# Shaping a minibinder for ribosomal protein bL21

The target is the bacterial large ribosomal subunit protein bL21.

Target sequence: MYAVIETGGKQYRVSPGDTIVVETLAGDAGAAVEFDKVLAIGKDDGELVVGKDVAGAKVKGSIKGHDRAPKILVFKFKRKKQYKKTIGHRQNQTSVTIAEILA

Starting binder sequence: SEQDRTRREIEEVIPVAEERARLLRDEPEVFGSEEGATKMRTVVNLFFDDVDEFRRNPSSKATMRRLRKLISLLLQ

Predicted complex (target, then binder):
């Protein structure tokens, strides 16, 4: 069983036990999170529920941690001068562990 | 084997389903409602994801089950 959720303008296919990386969410590691924007539920037999039939579905998880996107790697024949920190401009992101799909 | 037959059937139909999915993605205004457009966009996105997964793992029975349903929705 899986769900498709939308958060931060992006879609994620998730199952219980998955860890996904999403746009930054509020909360500390271990905090519960809930995704109410469920676009689809995929059943184990291959059936797919979409549209109005997923109304009221929720996906619950917990924050695993926050991080910044990896630094851009400098390849030796492309960048001569680097910069181990000059491109430390990273996007913030949140890792979430999916606990259950309530459908 | 039965799994091999299913894999070949999916491989044969993927190009037709991809053409349909690209058409639906590129011209979303053909849908009469925002709900219909959102539903089909979700199906199209899942289809391309599972085609990529199928190409990486063509023996995955779970991926083949998902693809058969998605292809059915795209081609009906």
């Amino acid at each position: 069983m899986y769900a498709v959720i939308e958060t931060g303008g992006k879609q994620y296919r998730v199952s219980p036990g998955d860890t996904i990386v999403v746009e930054t969410l509020a909360g500390d590691a271990g905090a519960a999170v809930e995704f109410d924007k469920v676009l689809a539920i995929g059943k184990d037999d291959g059936e797919l529920v979409v549209g109005k039939d997923v109304a009221g579905a929720k996906v619950k998880g917990s924050i695993k941690g926050h991080d910044r996107a990896p630094k851009i790697l400098v390849f030796k024949f492309k960048r001569k001068k680097q910069y181990k920190k000059t491109i430390g401009h990273r996007q913030n992101q949140t890792s979430v562990t999916i606990a259950e799909i309530l459908a | 084997s039965e799994q091999d037959r299913t894999r070949r059937e999916i491989e044969e139909v993927i190009p037709v389903a991809e053409e349909r999915a690209r058409l639906l993605r590129d011209e979303p205004e053909v849908f009469g409602s925002e709900e219909g457009a959102t539903k089909m966009r979700t199906v199209v996105n899942l289809f391309f994801d599972d085609v990529d997964e199928f190409r990486r793992n063509p023996s995955s029975k779970a991926t083949m089950r998902r693809l058969r349903k998605l292809i059915s929705l795209l081609l009906q």

All structures here are computed, and the effects on binding are predictions that no experiment has checked.

## Helix 2 and the target's strands

What does E35A/L46F/R66K do to the starting binder, our first template?

Prediction: The candidate ranks worse. In the template, helix 2 rests L46 against target Y2, V4, R13 and L48, while E35 grazes target G51 and K52. On helix 3, R66 leans on target Y2, near the like charge of target R13. The mutant cannot be placed reliably. Phenylalanine may be too bulky for the leucine's site, but any of the three mutations could contribute.

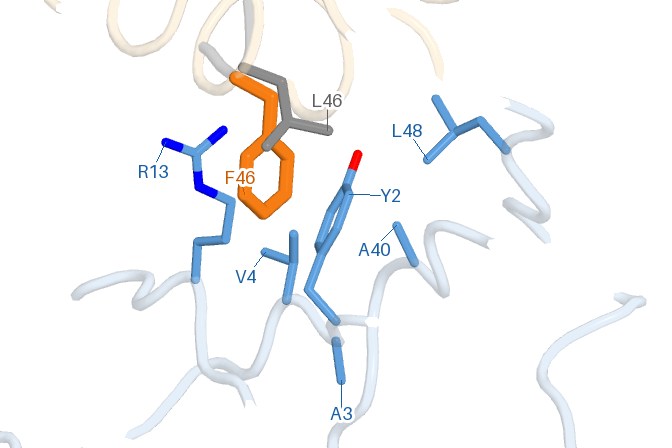
L46F overlaid on the template's pose, with the old side chain gray, the new one orange, and target residues including Y2, V4, R13 and L48 blue. In every panel, a dashed line is a polar contact in that particular model; some don't hold up in repeat predictions, and the text doesn't count them.

How does K39F, on helix 2, fare?

Prediction: It ranks lower. Binder K39 lies against V50 in a target loop, a plausible partner for a nonpolar ring. Yet the phenylalanine version finds no dependable binding position, a result the contacts do not explain.

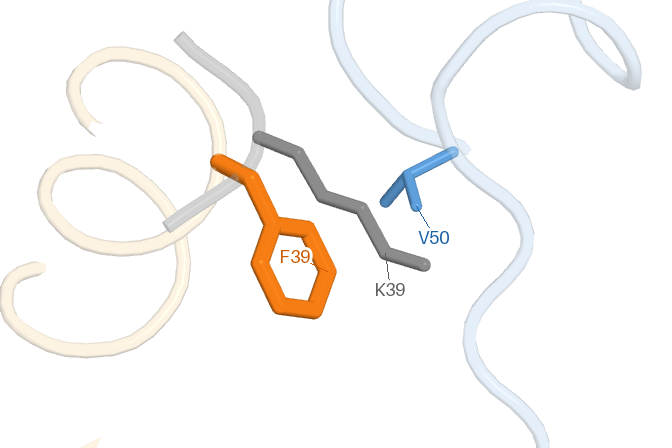
Binder K39F beside target V50.

What about V43L, one turn along the helix?

Prediction: A large predicted gain makes this the new template. The side chain itself only trades a glancing contact with target L48 for one with V50, but the whole binder shifts. Target Q11 now hydrogen-bonds to binder T42 and the backbone of T38 instead of N45. Target R13 switches its salt bridge from binder D50 to D49, and binder L46 leaves target L48. The extra carbon probably helps by reseating the helix.

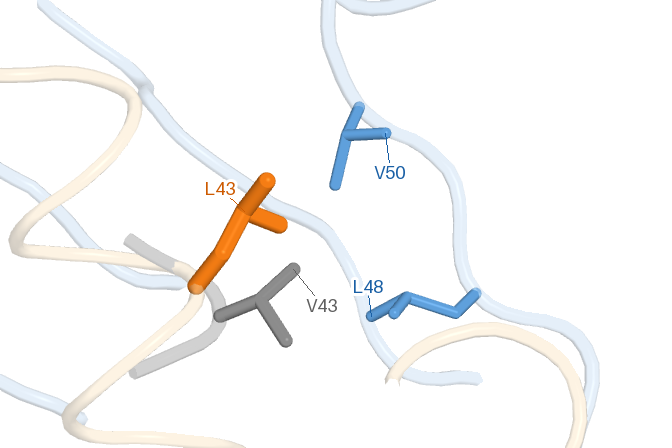
Binder V43L with target L48 and V50.

What happens with L46R/R65F/L70A, spanning helices 2 and 3?

Prediction: The combination is predicted to be deleterious. Previously, binder L46 covers target Y2 and V4, binder L70 meets target L48, and binder R65 lies along target D45, G46 and E47, with a salt bridge and a hydrogen bond to D45. Afterward the binder sits differently, and none of the three positions holds a lasting contact. Nonpolar packing and charge pairing vanish together, so their costs cannot be separated.

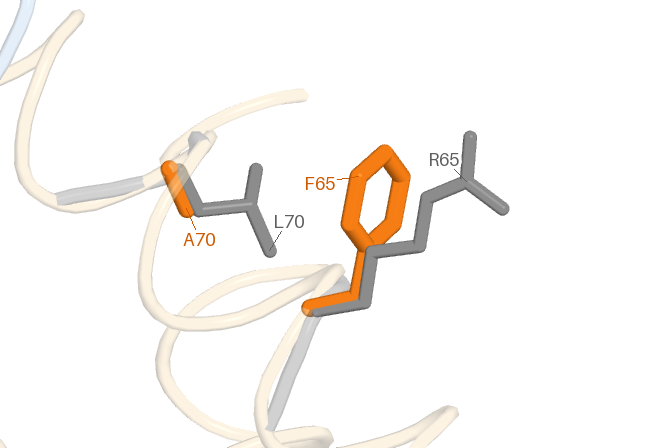
R65F and L70A, with the old binder overlaid on the new pose.

Where does T38R/R41G/L46W, all on helix 2, land?

Prediction: It ranks far lower. The template's T38 touches target L39 besides its backbone bond to Q11, its R41 pairs with target E6, and its L46 covers target Y2 and V4. No trustworthy complex emerges for the mutant. Glycine can loosen a helix and tryptophan may crowd the target's strands, though neither effect is isolated.

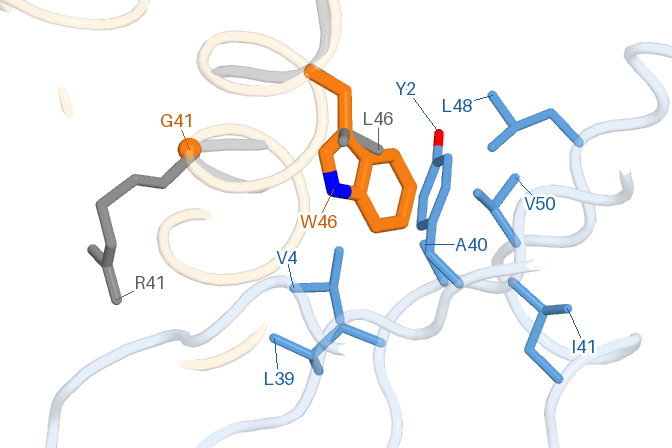
L46W and R41G overlaid on the template's pose, near target Y2, V4, L39 and L48.

## Around the target's V50 loop and V4 patch

What does K39F do in the template carrying V43L?

Prediction: It ranks far better and is carried forward. Binder K39 has no stable partner in this template, whereas F39 settles against target V50 and G51. Binder K69 also gains packing against target L48, while binder T42 loses it against target V4. The shift from V43L plausibly lets the ring lie against the loop. A mutation's value can reverse when its surroundings change.

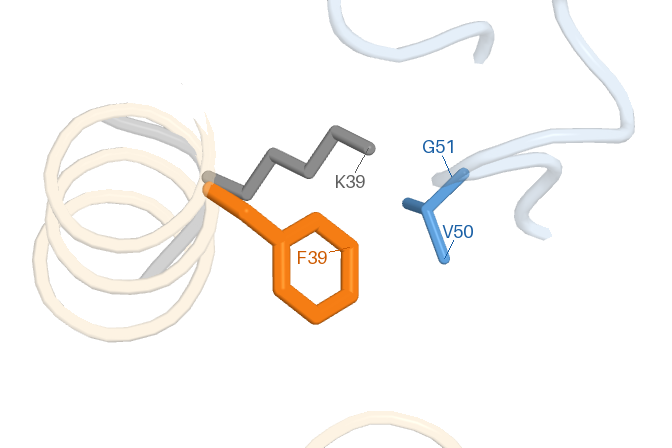
Binder K39F with target V50 and G51.

Does I14Y, over on helix 1, make a difference?

Prediction: The ranking is essentially unchanged, and the template stays. Neither isoleucine nor tyrosine keeps in contact with the target here, which probably explains the indifference.

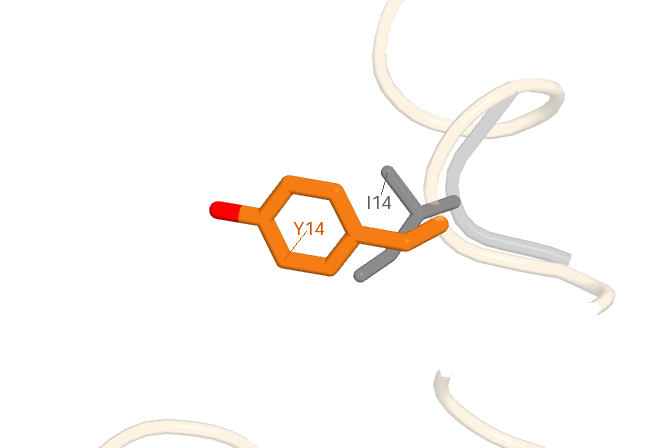
Binder I14Y, with no target residue near enough to show.

How does helix 2 respond to F39M/R41L/L46W?

Prediction: The result is a large predicted loss. The candidate replaces the ring lying on target V50 and G51, an arginine now only brushing target Q11, and the leucine on target Y2 and V4. Its placement is too uncertain to read new contacts. Both candidates containing L46W fare badly, casting suspicion on tryptophan, although each carries other mutations.

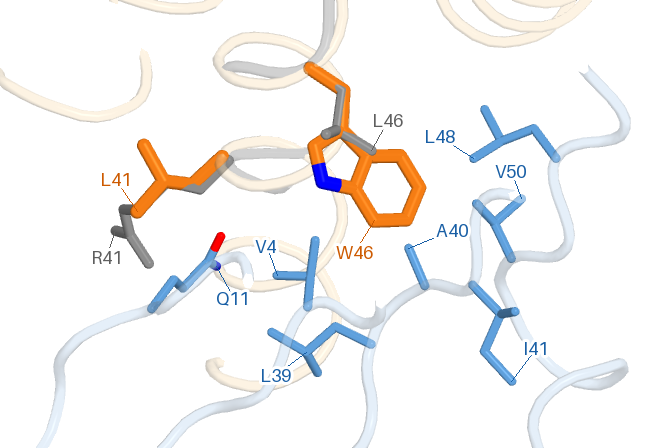
L46W and R41L overlaid on the template's pose, near target V4, Q11, L39 and L48.

And L46Y by itself?

Prediction: It ranks far worse. Binder L46 fits against target Y2 and V4, but with tyrosine there is no convincing docked arrangement. This time position 46 alone is responsible. A rigid ring tipped with a hydroxyl seems a poor match for a patch that accommodates a smaller, branched hydrocarbon.

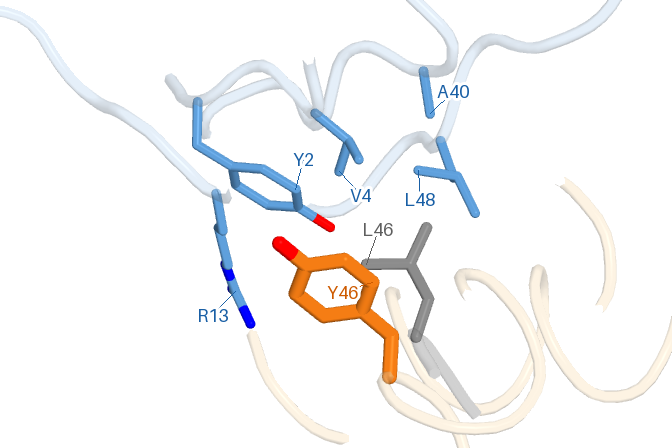
Binder L46Y among target Y2, V4, R13, A40 and L48.

## The polar partners: target Q11, R13 and D45

What follows from D49N/A62I/R65L, on helices 2 and 3?

Prediction: The candidate ranks far lower. Binder N49 only skims target R13, where D49 forms a salt bridge. Binder L65 keeps contact with target G46 but loses arginine's salt bridge and hydrogen bond to target D45. Binder I62 presses on target G46, which alanine merely grazes, and binder R66 picks up target G42 and the K43 backbone. These additions apparently cannot make up for the lost charge pairs.

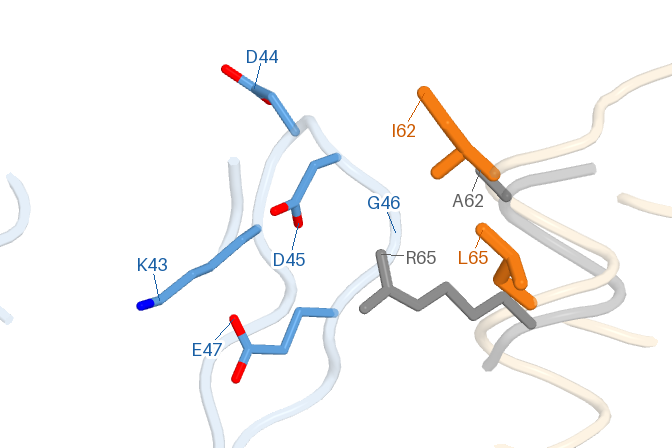
Binder R65L and A62I beside target K43 through E47.

What is the effect of E9A/I14Y/R41Q?

Prediction: It ranks higher, and all three mutations enter the template. On helix 2, Q41 nestles against target Q11, which R41 hardly reaches, and binder L46 regains target L48. Positions 9 and 14 on helix 1 have no persistent target contact before or after. R41Q is the likeliest contributor, especially as I14Y alone is predicted to be neutral, but E9A or a joint effect cannot be excluded.

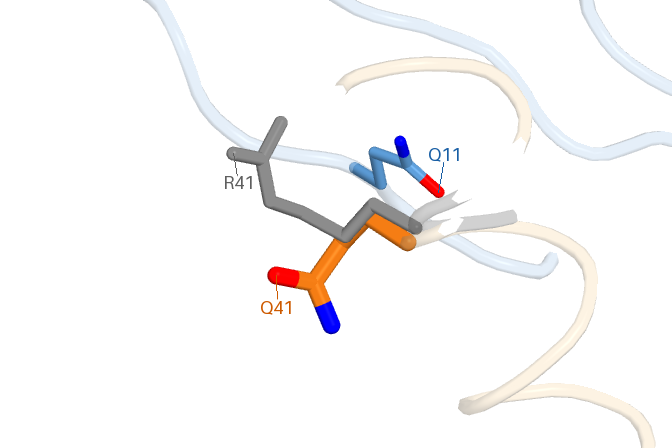
Binder R41Q next to target Q11.

How does N45E, on helix 2, compare?

Prediction: This is a predicted loss. Asparagine and glutamate both make only light contact with target Q11, but elsewhere binder R66 comes away from target Y2. The added charge or length may disturb the fit indirectly; the local contacts offer no clear cause.

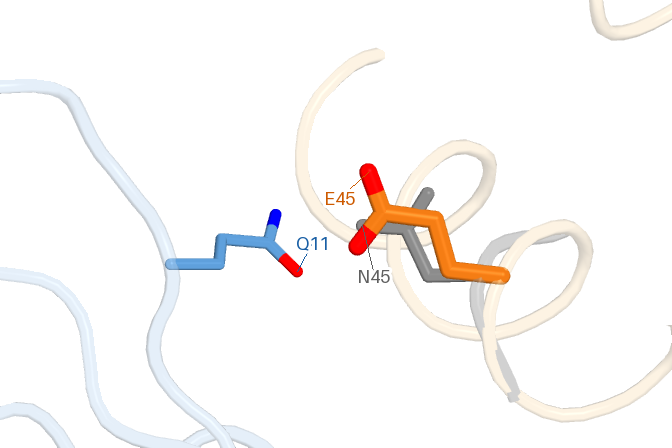
Binder N45E next to target Q11.

What about N45D/D50N/R65F?

Prediction: It is predicted to be strongly deleterious. Binder position 45 still grazes target Q11, and position 50 gains a faint touch on target Y2. Binder F65 preserves packing against target G46 and E47 but cannot form a salt bridge with target D45. Binder L46 also loses target V4, and binder R66 loses target Y2. Packing at 65 may be no substitute for charge, though the acid at binder position 45 could share the blame.

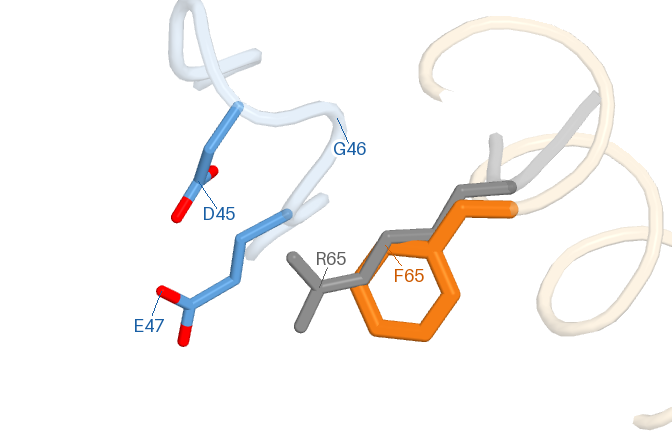
Binder R65F with target D45, G46 and E47.

## Packing along the target's loops and strands

What does F39P do to helix 2?

Prediction: The candidate ranks worse. Binder F39 sits on target V50, whereas proline meets target L39. Binder T38 gives up target Q11 and L39 for a hydrogen bond to the target's G51 backbone, and binder G36 makes a backbone bond with target K52. Proline has neither the aromatic surface nor a backbone NH, and the resulting rearrangement seems a poor exchange.

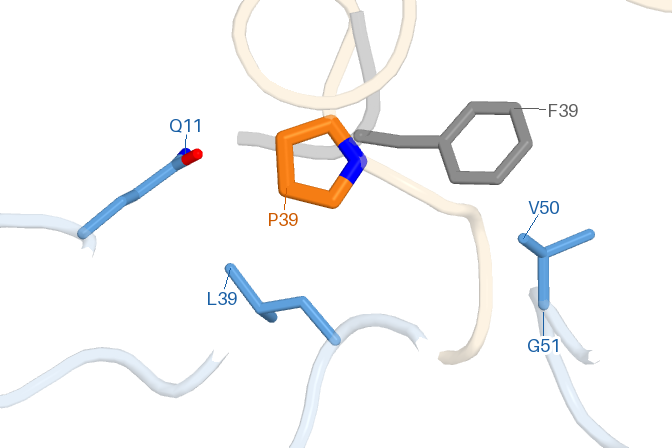
Binder F39P with target Q11, L39, V50 and G51.

How does A62Y fare on helix 3?

Prediction: It ranks lower. Binder A62 lightly brushes target D44, D45 and G46, while tyrosine makes fuller contact with D45 and G46. Extra contact is not automatically useful: a large ring might hinder this acidic stretch's access to water without offering a countercharge.

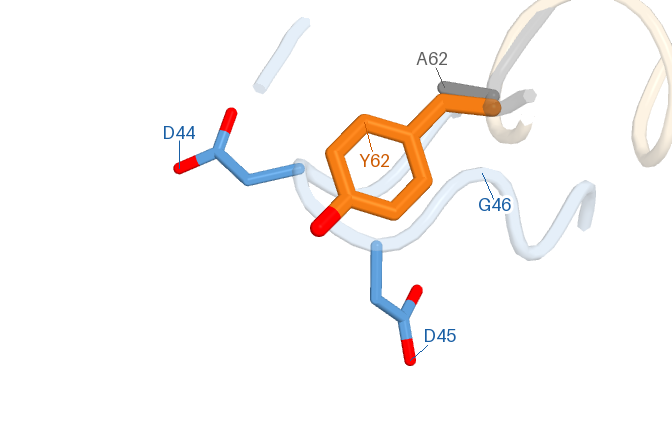
Binder A62Y beside target D44, D45 and G46.

Does T38Q, on helix 2, change the picture?

Prediction: It is predicted to be neutral, so the template keeps T38. Both residues rest against target L39 and hydrogen-bond to target Q11 through their backbone. Since that bond needs no particular side chain, some tolerance makes sense.

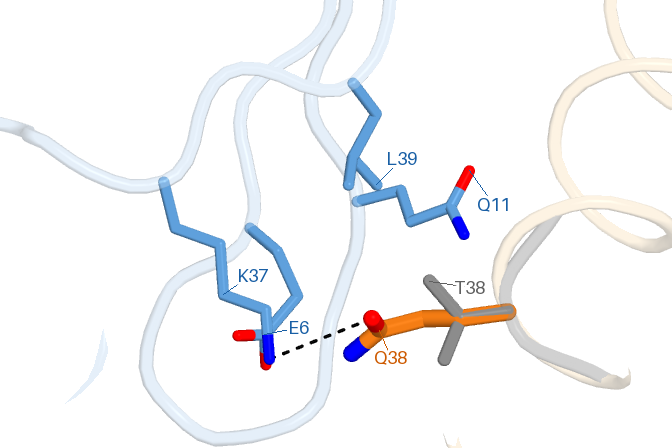
Binder T38Q with target E6, Q11, K37 and L39.

What happens with L46Q?

Prediction: It ranks far worse. Binder L46 spans target Y2, V4 and L48, and swapping it for glutamine leaves no well-defined complex. The two side chains are similar in size, so size alone is not enough. A polar amide probably gains little against this nonpolar patch in return for shedding water.

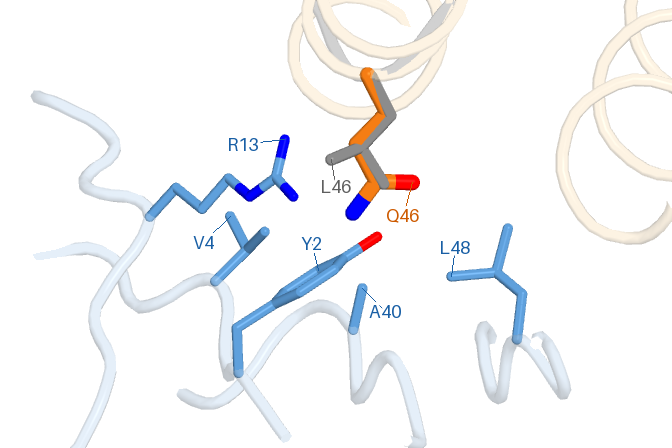
L46Q overlaid on the template's pose, among target Y2, V4, R13, A40 and L48.

## What bL21 wants from a binder

The best design carries E9A/I14Y/K39F/R41Q/V43L. It ranks far better than the start, and its interface is predicted with confidence.

Final binder sequence: SEQDRTRRAIEEVYPVAEERARLLRDEPEVFGSEEGATFMQTLVNLFFDDVDEFRRNPSSKATMRRLRKLISLLLQ

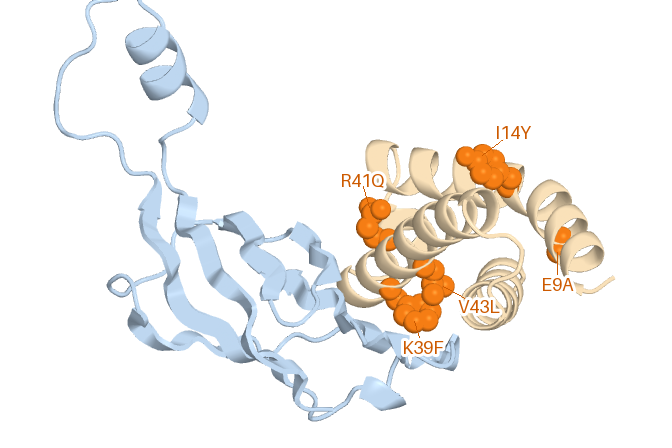
The final complex, with the target pale blue, the binder pale orange and side chains that differ from the start as orange spheres.

The predictions favor leucine at binder position 46, against target Y2, V4 and L48. They also favor leucine at 43, which shifts the binder, and, once that is present, phenylalanine at 39 against target V50. Helix 3 extends the packing: R66 meets target Y2 and G46, while K69 and L70 meet target L48, with K69 also hydrogen-bonding to its backbone.

Around this packing, the favored design matches polar partners. Target Q11 is held by the binder's T38 backbone, T42 and Q41, and glutamine is tolerated at 38. An acid at binder 49 pairs with target R13, and arginine at binder 65 pairs with target D45, although support for these charges comes only from combined mutations.

The predictions argue against aromatic or polar residues at binder position 46, proline at 39, an acid at 45, tyrosine at 62, and giving up the salt bridges for nonpolar contact.